# Designing a helical minibinder for a Chitinophaga receiver domain

The target is a response regulator receiver domain-containing protein from Chitinophaga: MRKLNILIAENDAEGKVFIKESFEGSGLFNVMAIAENGEELKSIMEDSDIFYPDLILSDVAPGYDILYYIKTSEAFREIPVVTFASSSADDNIKKCQQLGAVRHFDKPDNPDRYHEFAKELYVFLSEE

The starting binder has 63 residues: MEELEKIYKELKKLYRKLMSRLMILRRGRSGLSEEEREIAIEETEAAIEEVKEAIEEVKRELQ

Structure prediction before any mutation:
Amino acid sequence: MRKLNILIAENDAEGKVFIKESFEGSGLFNVMAIAENGEELKSIMEDSDIFYPDLILSDVAPGYDILYYIKTSEAFREIPVVTFASSSADDNIKKCQQLGAVRHFDKPDNPDRYHEFAKELYVFLSEE
Amino acid sequence: MEELEKIYKELKKLYRKLMSRLMILRRGRSGLSEEEREIAIEETEAAIEEVKEAIEEVKRELQ
């Protein structure tokens, strides 16, 4: 199976370490980078020479800025953007979907469940 | 030189366009038959590799 190159937007320090370890440990993803916000994600995308993720996984908090940037870019708008959050208002999720997010997932409530999350995400992208 | 920098920027643009096309092809949203899609994927992947090599060469010359 082909590993997918994933770019992640996550602000929480423990979350960043844990998601990177779990996703790479799954064998399904190469975590290209973890941006803390939309501005950093944009810098990573534009400053890199040979850098093109297969997907972007974003916390809903920066999701608006990221979706606007990605979906208005001719070069990047084909990159699927998936949102995730521990608990969020349905309005934020719906707005991200209206801006072009292809799916939303709840963050696992248990660290042991992140491996399953990676598998679920991978299956979703393979069937898209 | 300014010409090399211009070429470098154009190569990065081309790389990104080819990657975007590859995404469309892999998702089966190109309007092509299955056989045509597989051929287009292979051709696009080959073009991507050529552009990546060109980018690396130009980058070395800009140093």

The site is mostly loop. One target stretch, from M45 to D54, offers acidic D49 next to hydrophobic I50 and Y52. Another, from A75 to P80, carries acidic E78, with the target's R2 and E128 at the edge. The binder's first helix crosses both stretches, while its second meets D49 and I50.

All structures and binding outcomes here come from computer prediction, with no lab measurement. Each mutant is compared with the parent sequence, meaning the best design up to that point.

## Around the target's D49 and E78

The first mutant is K12->E + R26->M + K52->R. The binder's K12 rests on target D49, R26 sits near the like-charged target R2, and K52 touches target I50. It is predicted to bind far worse, and the model cannot place it confidently. Putting glutamate beside an aspartate is a plausible cause.

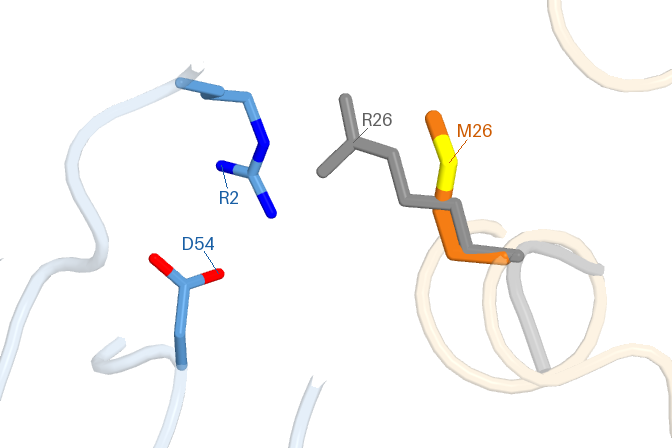
R26->M near target R2 and D54, laid onto the parent's pose, with the old side chain gray, the new one orange and target residues blue. Throughout, dashed lines are the polar contacts of just the one model drawn; the description keeps to bonds found in a majority of the models.

In K12->R + R27->G + I55->W, K12 is replaced again, along with R27, which pairs with target E78, and I55, which lies against target D49 and I50. This mutant ranks far lower, with no reliable pose. Glycine gives up a salt bridge and weakens helices, and tryptophan may be too bulky.

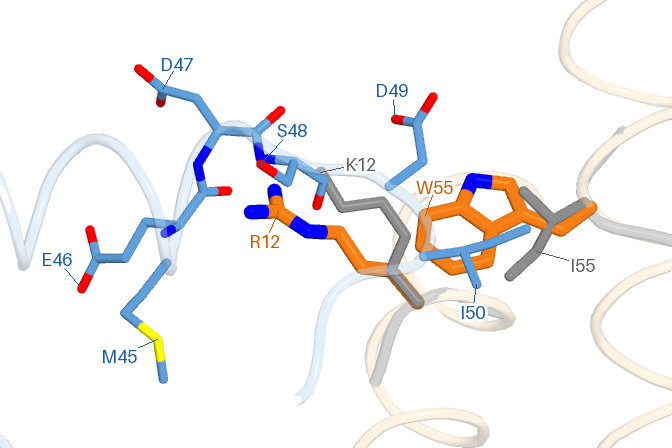
K12->R and I55->W by target M45 through I50, laid onto the parent's pose.

Y8->D + M23->D + K59->D replaces Y8 and K59, both touching target D49, and M23, which spans target Y52, D54, E78 and I79. Predicted binding falls sharply and the placement becomes uncertain. The new aspartates would all face acidic residues, so repulsion is likely.

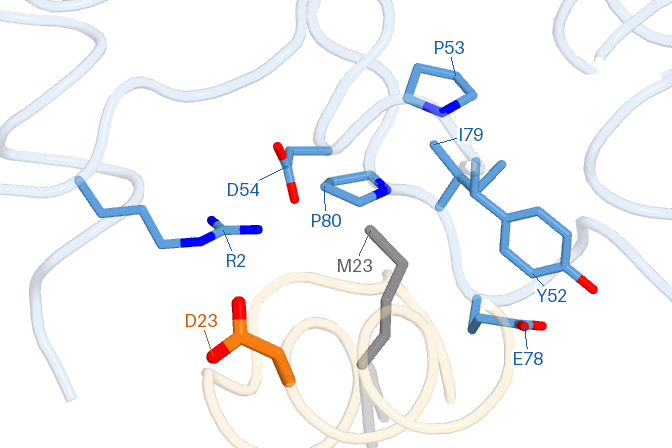
M23->D among target Y52, D54, E78 and I79.

Next comes S20->V + I24->L + E56->P. S20 grazes the target around A75 and E78, I24 leans on target E78, and E56 meets target I50. By the model, binding is far less likely, and no clear complex forms. Proline could disrupt the second helix, though the other changes may contribute.

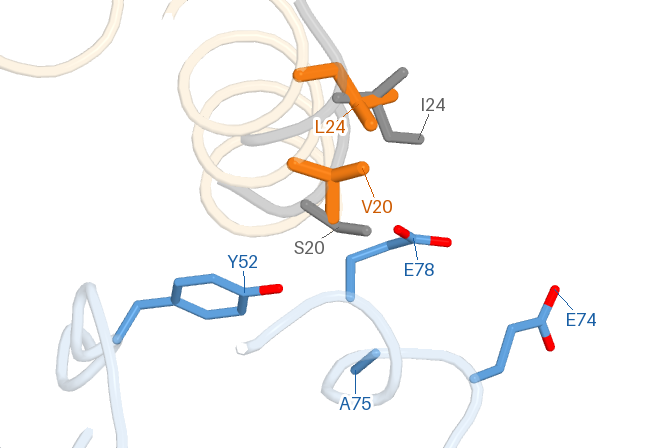
S20->V and I24->L beside target Y52, A75 and E78.

## The center, at the target's Y52

K12->A + Y15->F + R16->Q alters K12 at target D49, Y15 on target I50 and Y52, and R16. That arginine hydrogen-bonds to the target backbone at M45, E46 and S48 while lying against target Y52 and F76. The mutant ranks far lower and has no dependable pose, perhaps because it sheds several polar groups together.

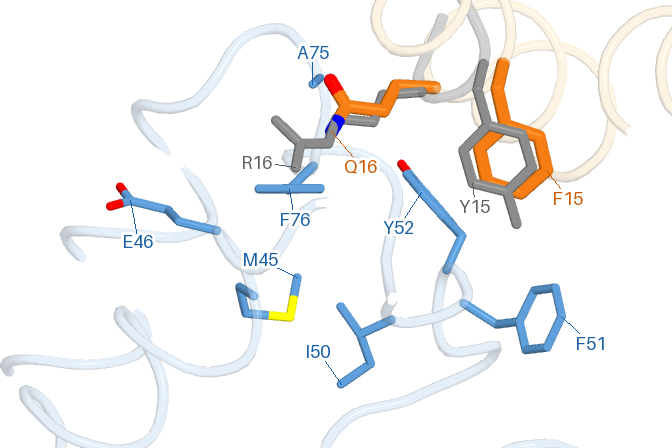
R16->Q and Y15->F with target M45, E46, I50, Y52 and F76.

R16->Q + I24->T + R27->Q repeats the glutamine and replaces I24 and R27, both at target E78. It is predicted to bind worse, though it still docks. Q16 touches target Y52, A75 and F76 but loses the backbone bonds, probably for lack of reach. T24 and Q27 only brush target E78, and a new salt bridge to it from binder R29 is not enough to compensate. Since Q16 can dock here, it alone does not explain the previous lost pose.

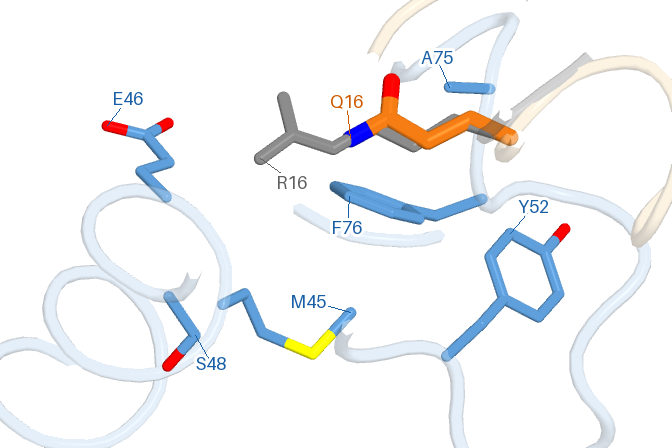
R16->Q beside target M45, E46, S48, Y52 and F76.

Y8->R + M19->Q + M23->I changes Y8 at target D49, M19 on target Y52, and the broad contact from M23. This one ranks higher and becomes the parent sequence. R8 adds a salt bridge to target D49, Q19 stays on target Y52, and I23 narrows its contact to target E78 and I79. Y15 gains a hydrogen bond to the target's I50 backbone, while R16 and R27 lose some backbone bonds. The new charge pair is a likely contributor, though its effect is not isolated.

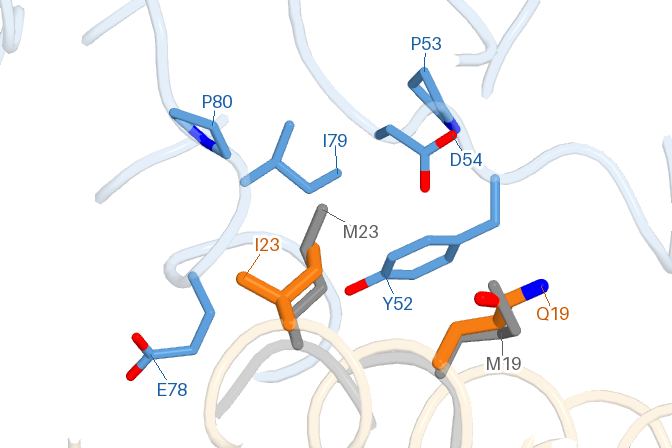
M23->I and M19->Q with target Y52, D54, E78 and I79.

Y15->S + R16->K + I55->M replaces both Y15 and I55 on target I50, plus R16, now bonded to the target's M45 backbone and paired with target E46. The model rates it far less likely to bind and finds no firm pose. Serine lacks the ring, and lysine keeps the charge without arginine's flat, hydrogen-bonding tip. Either loss could matter.

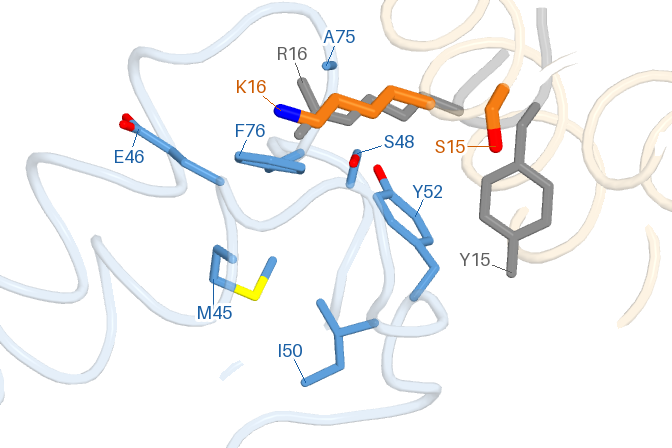
R16->K and Y15->S near target M45, E46, I50 and Y52.

Y15->F + R16->A + R26->E revisits that central pair and reverses the charge of R26, which touches target R2. The prediction is much worse, with no convincing complex. Any attraction to target R2 seems outweighed, plausibly by the lost hydrogen bonds at binder positions 15 and 16.

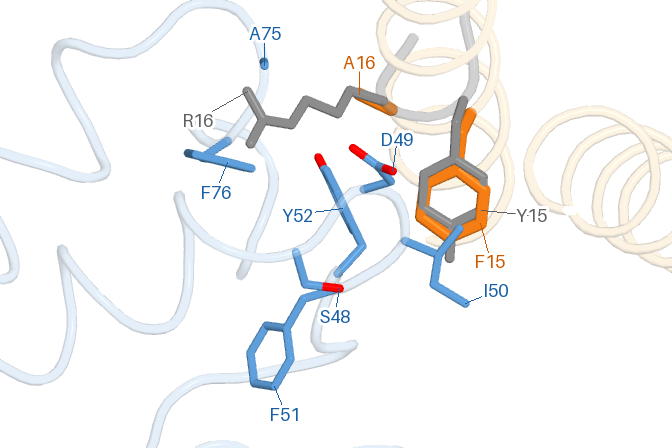
R16->A and Y15->F near target I50, Y52, A75 and F76.

## The target's D49 and I50, across both helices

In K12->R + S20->A + K52->E, the outgoing K12 touches target D49 and bonds to the target's E46 backbone. S20 grazes target E78, and K52 rests on target I50. The mutant is predicted to bind better, and all three changes carry forward. R12 forms a salt bridge with target D49, A20 settles against target E78, and I23 now reaches target P80, while E52 hardly meets target I50. The added charge pair and alanine's preference for helices may both help. R12 also appeared in the second mutant, which suggests its companions caused that drop.

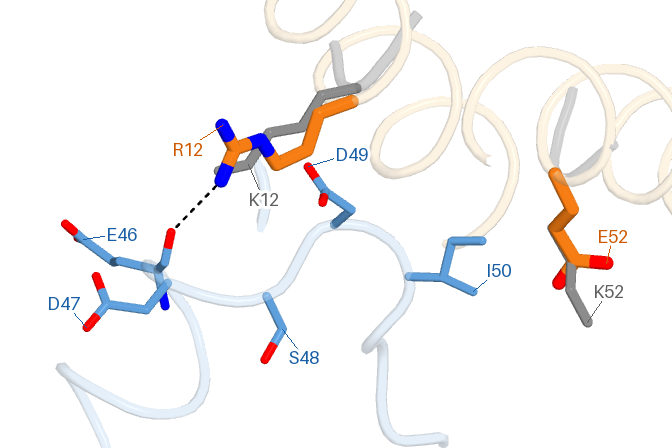
K12->R and K52->E by target D49 and I50.

M1->N + E52->V + E56->R changes M1, which has no lasting target contact, and the glutamates that skim target I50. It ranks higher and takes over as the parent sequence. V52 packs against target I50, and Y15 adds a contact with target F51. R56 remains marginal and N1 makes no steady contact. Valine probably suits the hydrophobic patch, and removing negative charge near target D49 could help too.

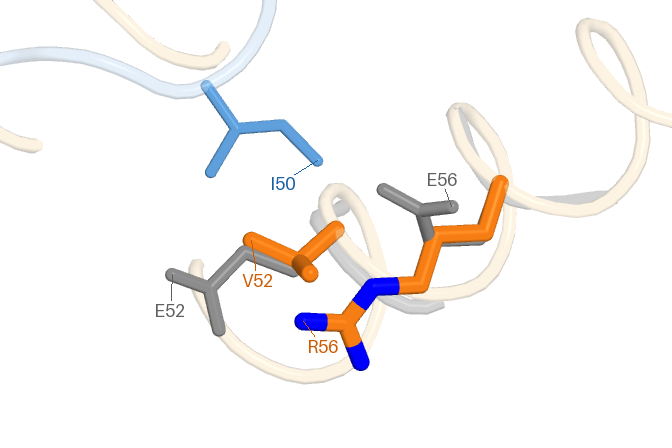
E52->V and E56->R beside target I50.

## From the target's Y52 to its E128

Y15->M + I24->E + R26->D swaps Y15 on target I50, F51 and Y52, I24 on target E78, and R26 by target R2. Predicted binding drops steeply, leaving no trustworthy pose. The central ring is gone, and E24 would face another glutamate.

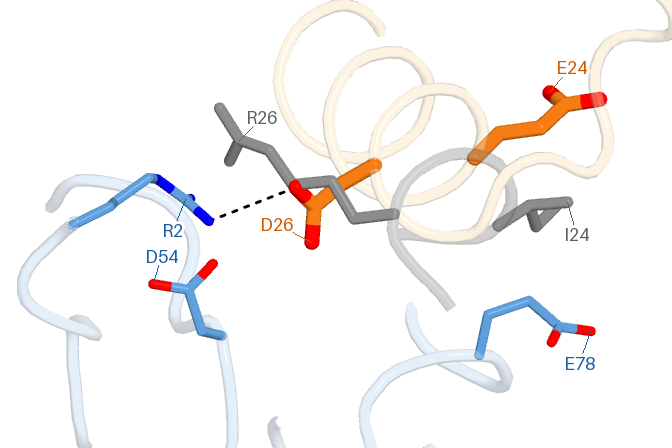
R26->D and I24->E with target R2, D54 and E78.

R8->K + Q19->L + I24->V touches the salt bridge to target D49 and the contacts with target Y52 and E78, respectively. It ranks far lower, without a settled pose. The old contacts do not explain so large a drop from fairly mild changes.

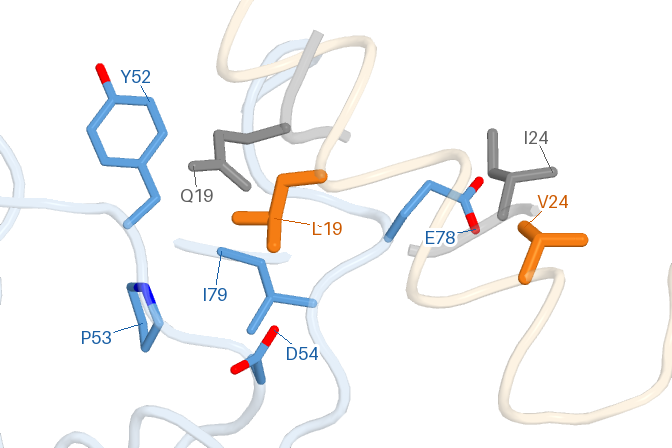
Q19->L and I24->V near target Y52 and E78.

A20->V + I23->F + R29->V replaces A20 at target E78, I23 on target E78 through P80, and R29, which brushes target E128. Binding is much less likely by the model, and the docking is uncertain. Larger side chains at 20 and 23 may crowd the target loop.

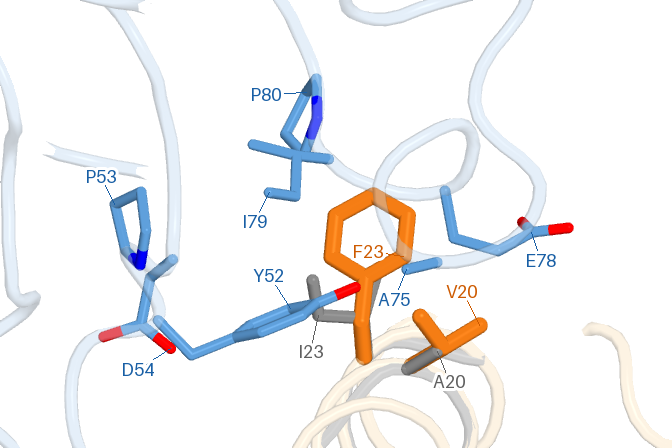
I23->F and A20->V by target Y52, E78, I79 and P80, laid onto the parent's pose.

In I24->L + R27->Y + K59->L, I24 sits on target E78, R27 now pairs with target E128, and K59 pairs with target D49. The result is predicted to bind far worse and lacks a reliable placement. Losing salt bridges at both ends of the interface is the likeliest reason.

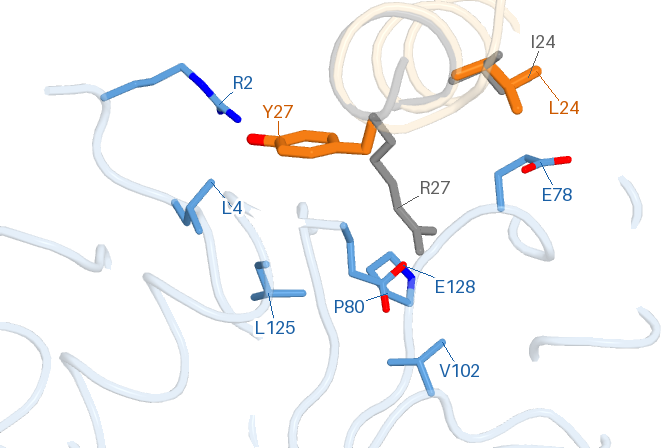
R27->Y and I24->L near target E78, P80 and E128, laid onto the parent's pose.

## The target's 45–52 stretch and its flanks

R16->A + R29->W + I55->L alters R16, bonded to the target backbone at M45 and S48, R29 near target E128, and I55 on target D49 and I50. Its rank falls a long way, and no confident complex emerges. Alanine can supply neither R16's hydrogen bonds nor its packing, which may account for this.

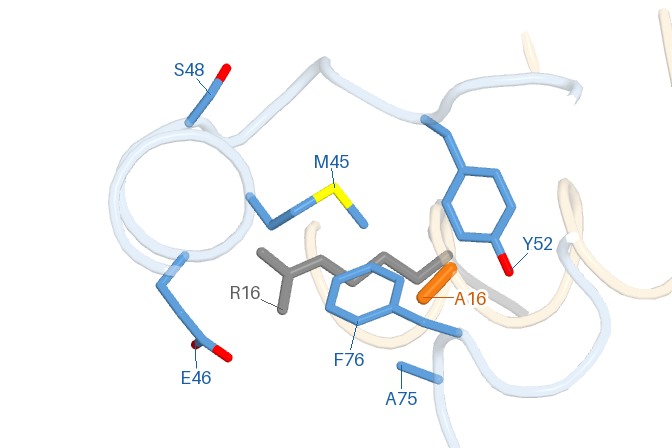
R16->A by target M45, S48, Y52 and F76, laid onto the parent's pose.

R12->Y + Y15->N + R27->N replaces the arginines paired with target D49 and E128, and the ring lying on target I50 through Y52. The model predicts far weaker binding and cannot fix a pose. Charge pairing and central packing probably suffer together.

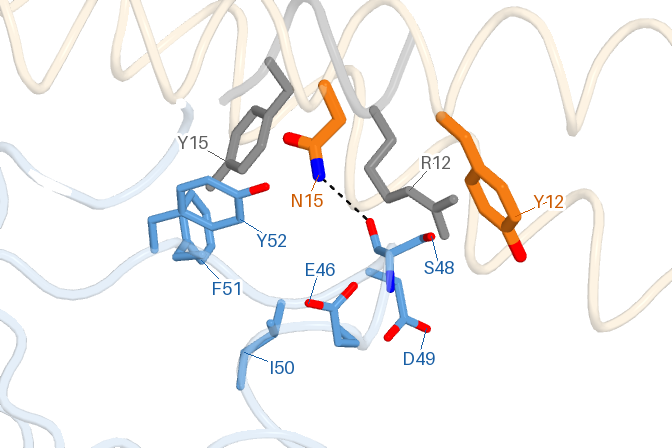
Y15->N and R12->Y beside target D49, I50, F51 and Y52.

R8->H + I23->N + R27->Y changes the other arginine at target D49, I23 on target E78 through P80, and R27 at target E128. It ranks far lower, with its position unresolved. Mostly neutral histidine is likely a poor substitute for arginine, and asparagine offers little hydrophobic surface.

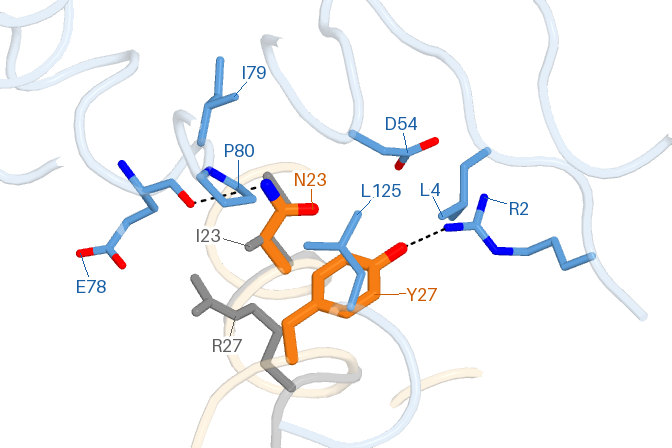
I23->N and R27->Y near target E78, I79 and P80.

R8->Y + Q19->M + R56->L restores the starting residues at target D49 and Y52, and replaces R56, which skims target I50. This mutant is predicted to bind worse, so the parent sequence stays. Y8 hydrogen-bonds to target D49, M19 touches target Y52, and L56 packs on target I50. However, R8's salt bridge is gone, and R12 leaves target D49 for the nearby backbone. Weaker charge pairing seems to outweigh the extra packing.

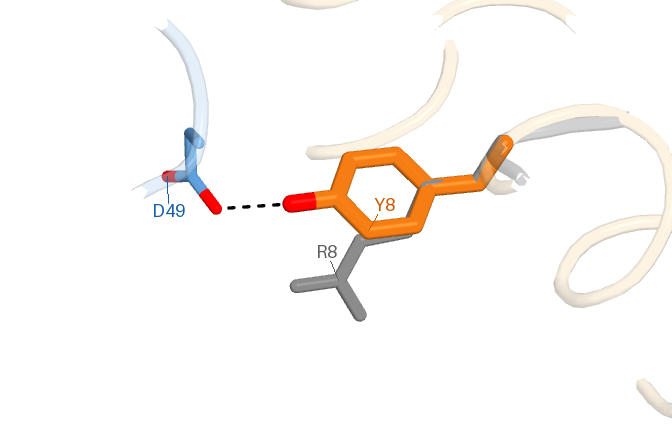
R8->Y beside target D49.

## What this target wants

The best design overall comes from M1->N + E52->V + E56->R and also carries R8, R12, Q19, A20 and I23: NEELEKIRKELRKLYRKLQARLIILRRGRSGLSEEEREIAIEETEAAIEEVVEAIREVKRELQ

It ranks far above the start, with a confidently predicted interface.

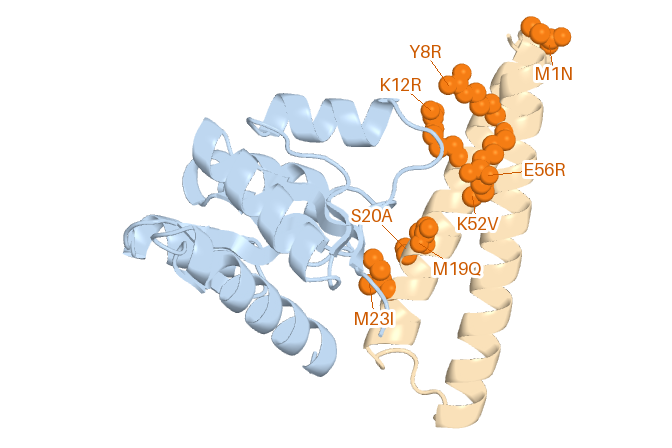
The final complex, with the target pale blue, the binder pale orange and side chains that differ from the start as orange spheres.

Because changes came in groups, preferences at single positions are inferences. The predictions favor positive charge around target D49, from binder R8, R12 and K59, and at target E128, from binder R27. In the center they favor binder Y15 against target I50, F51 and Y52, with R16 reaching the target backbone and Q19 resting on target Y52. Every mutant that replaces Y15 or R16 ranks lower.

For packing, the model prefers a small residue at binder position 20, isoleucines at 23 and 24 against the target's E78 loop, and compact hydrophobic V52 and I55 on target I50. The predictions argue against acidic side chains facing target D49 or E78, bulky rings at binder positions 23 and 55, and proline or glycine within the helices.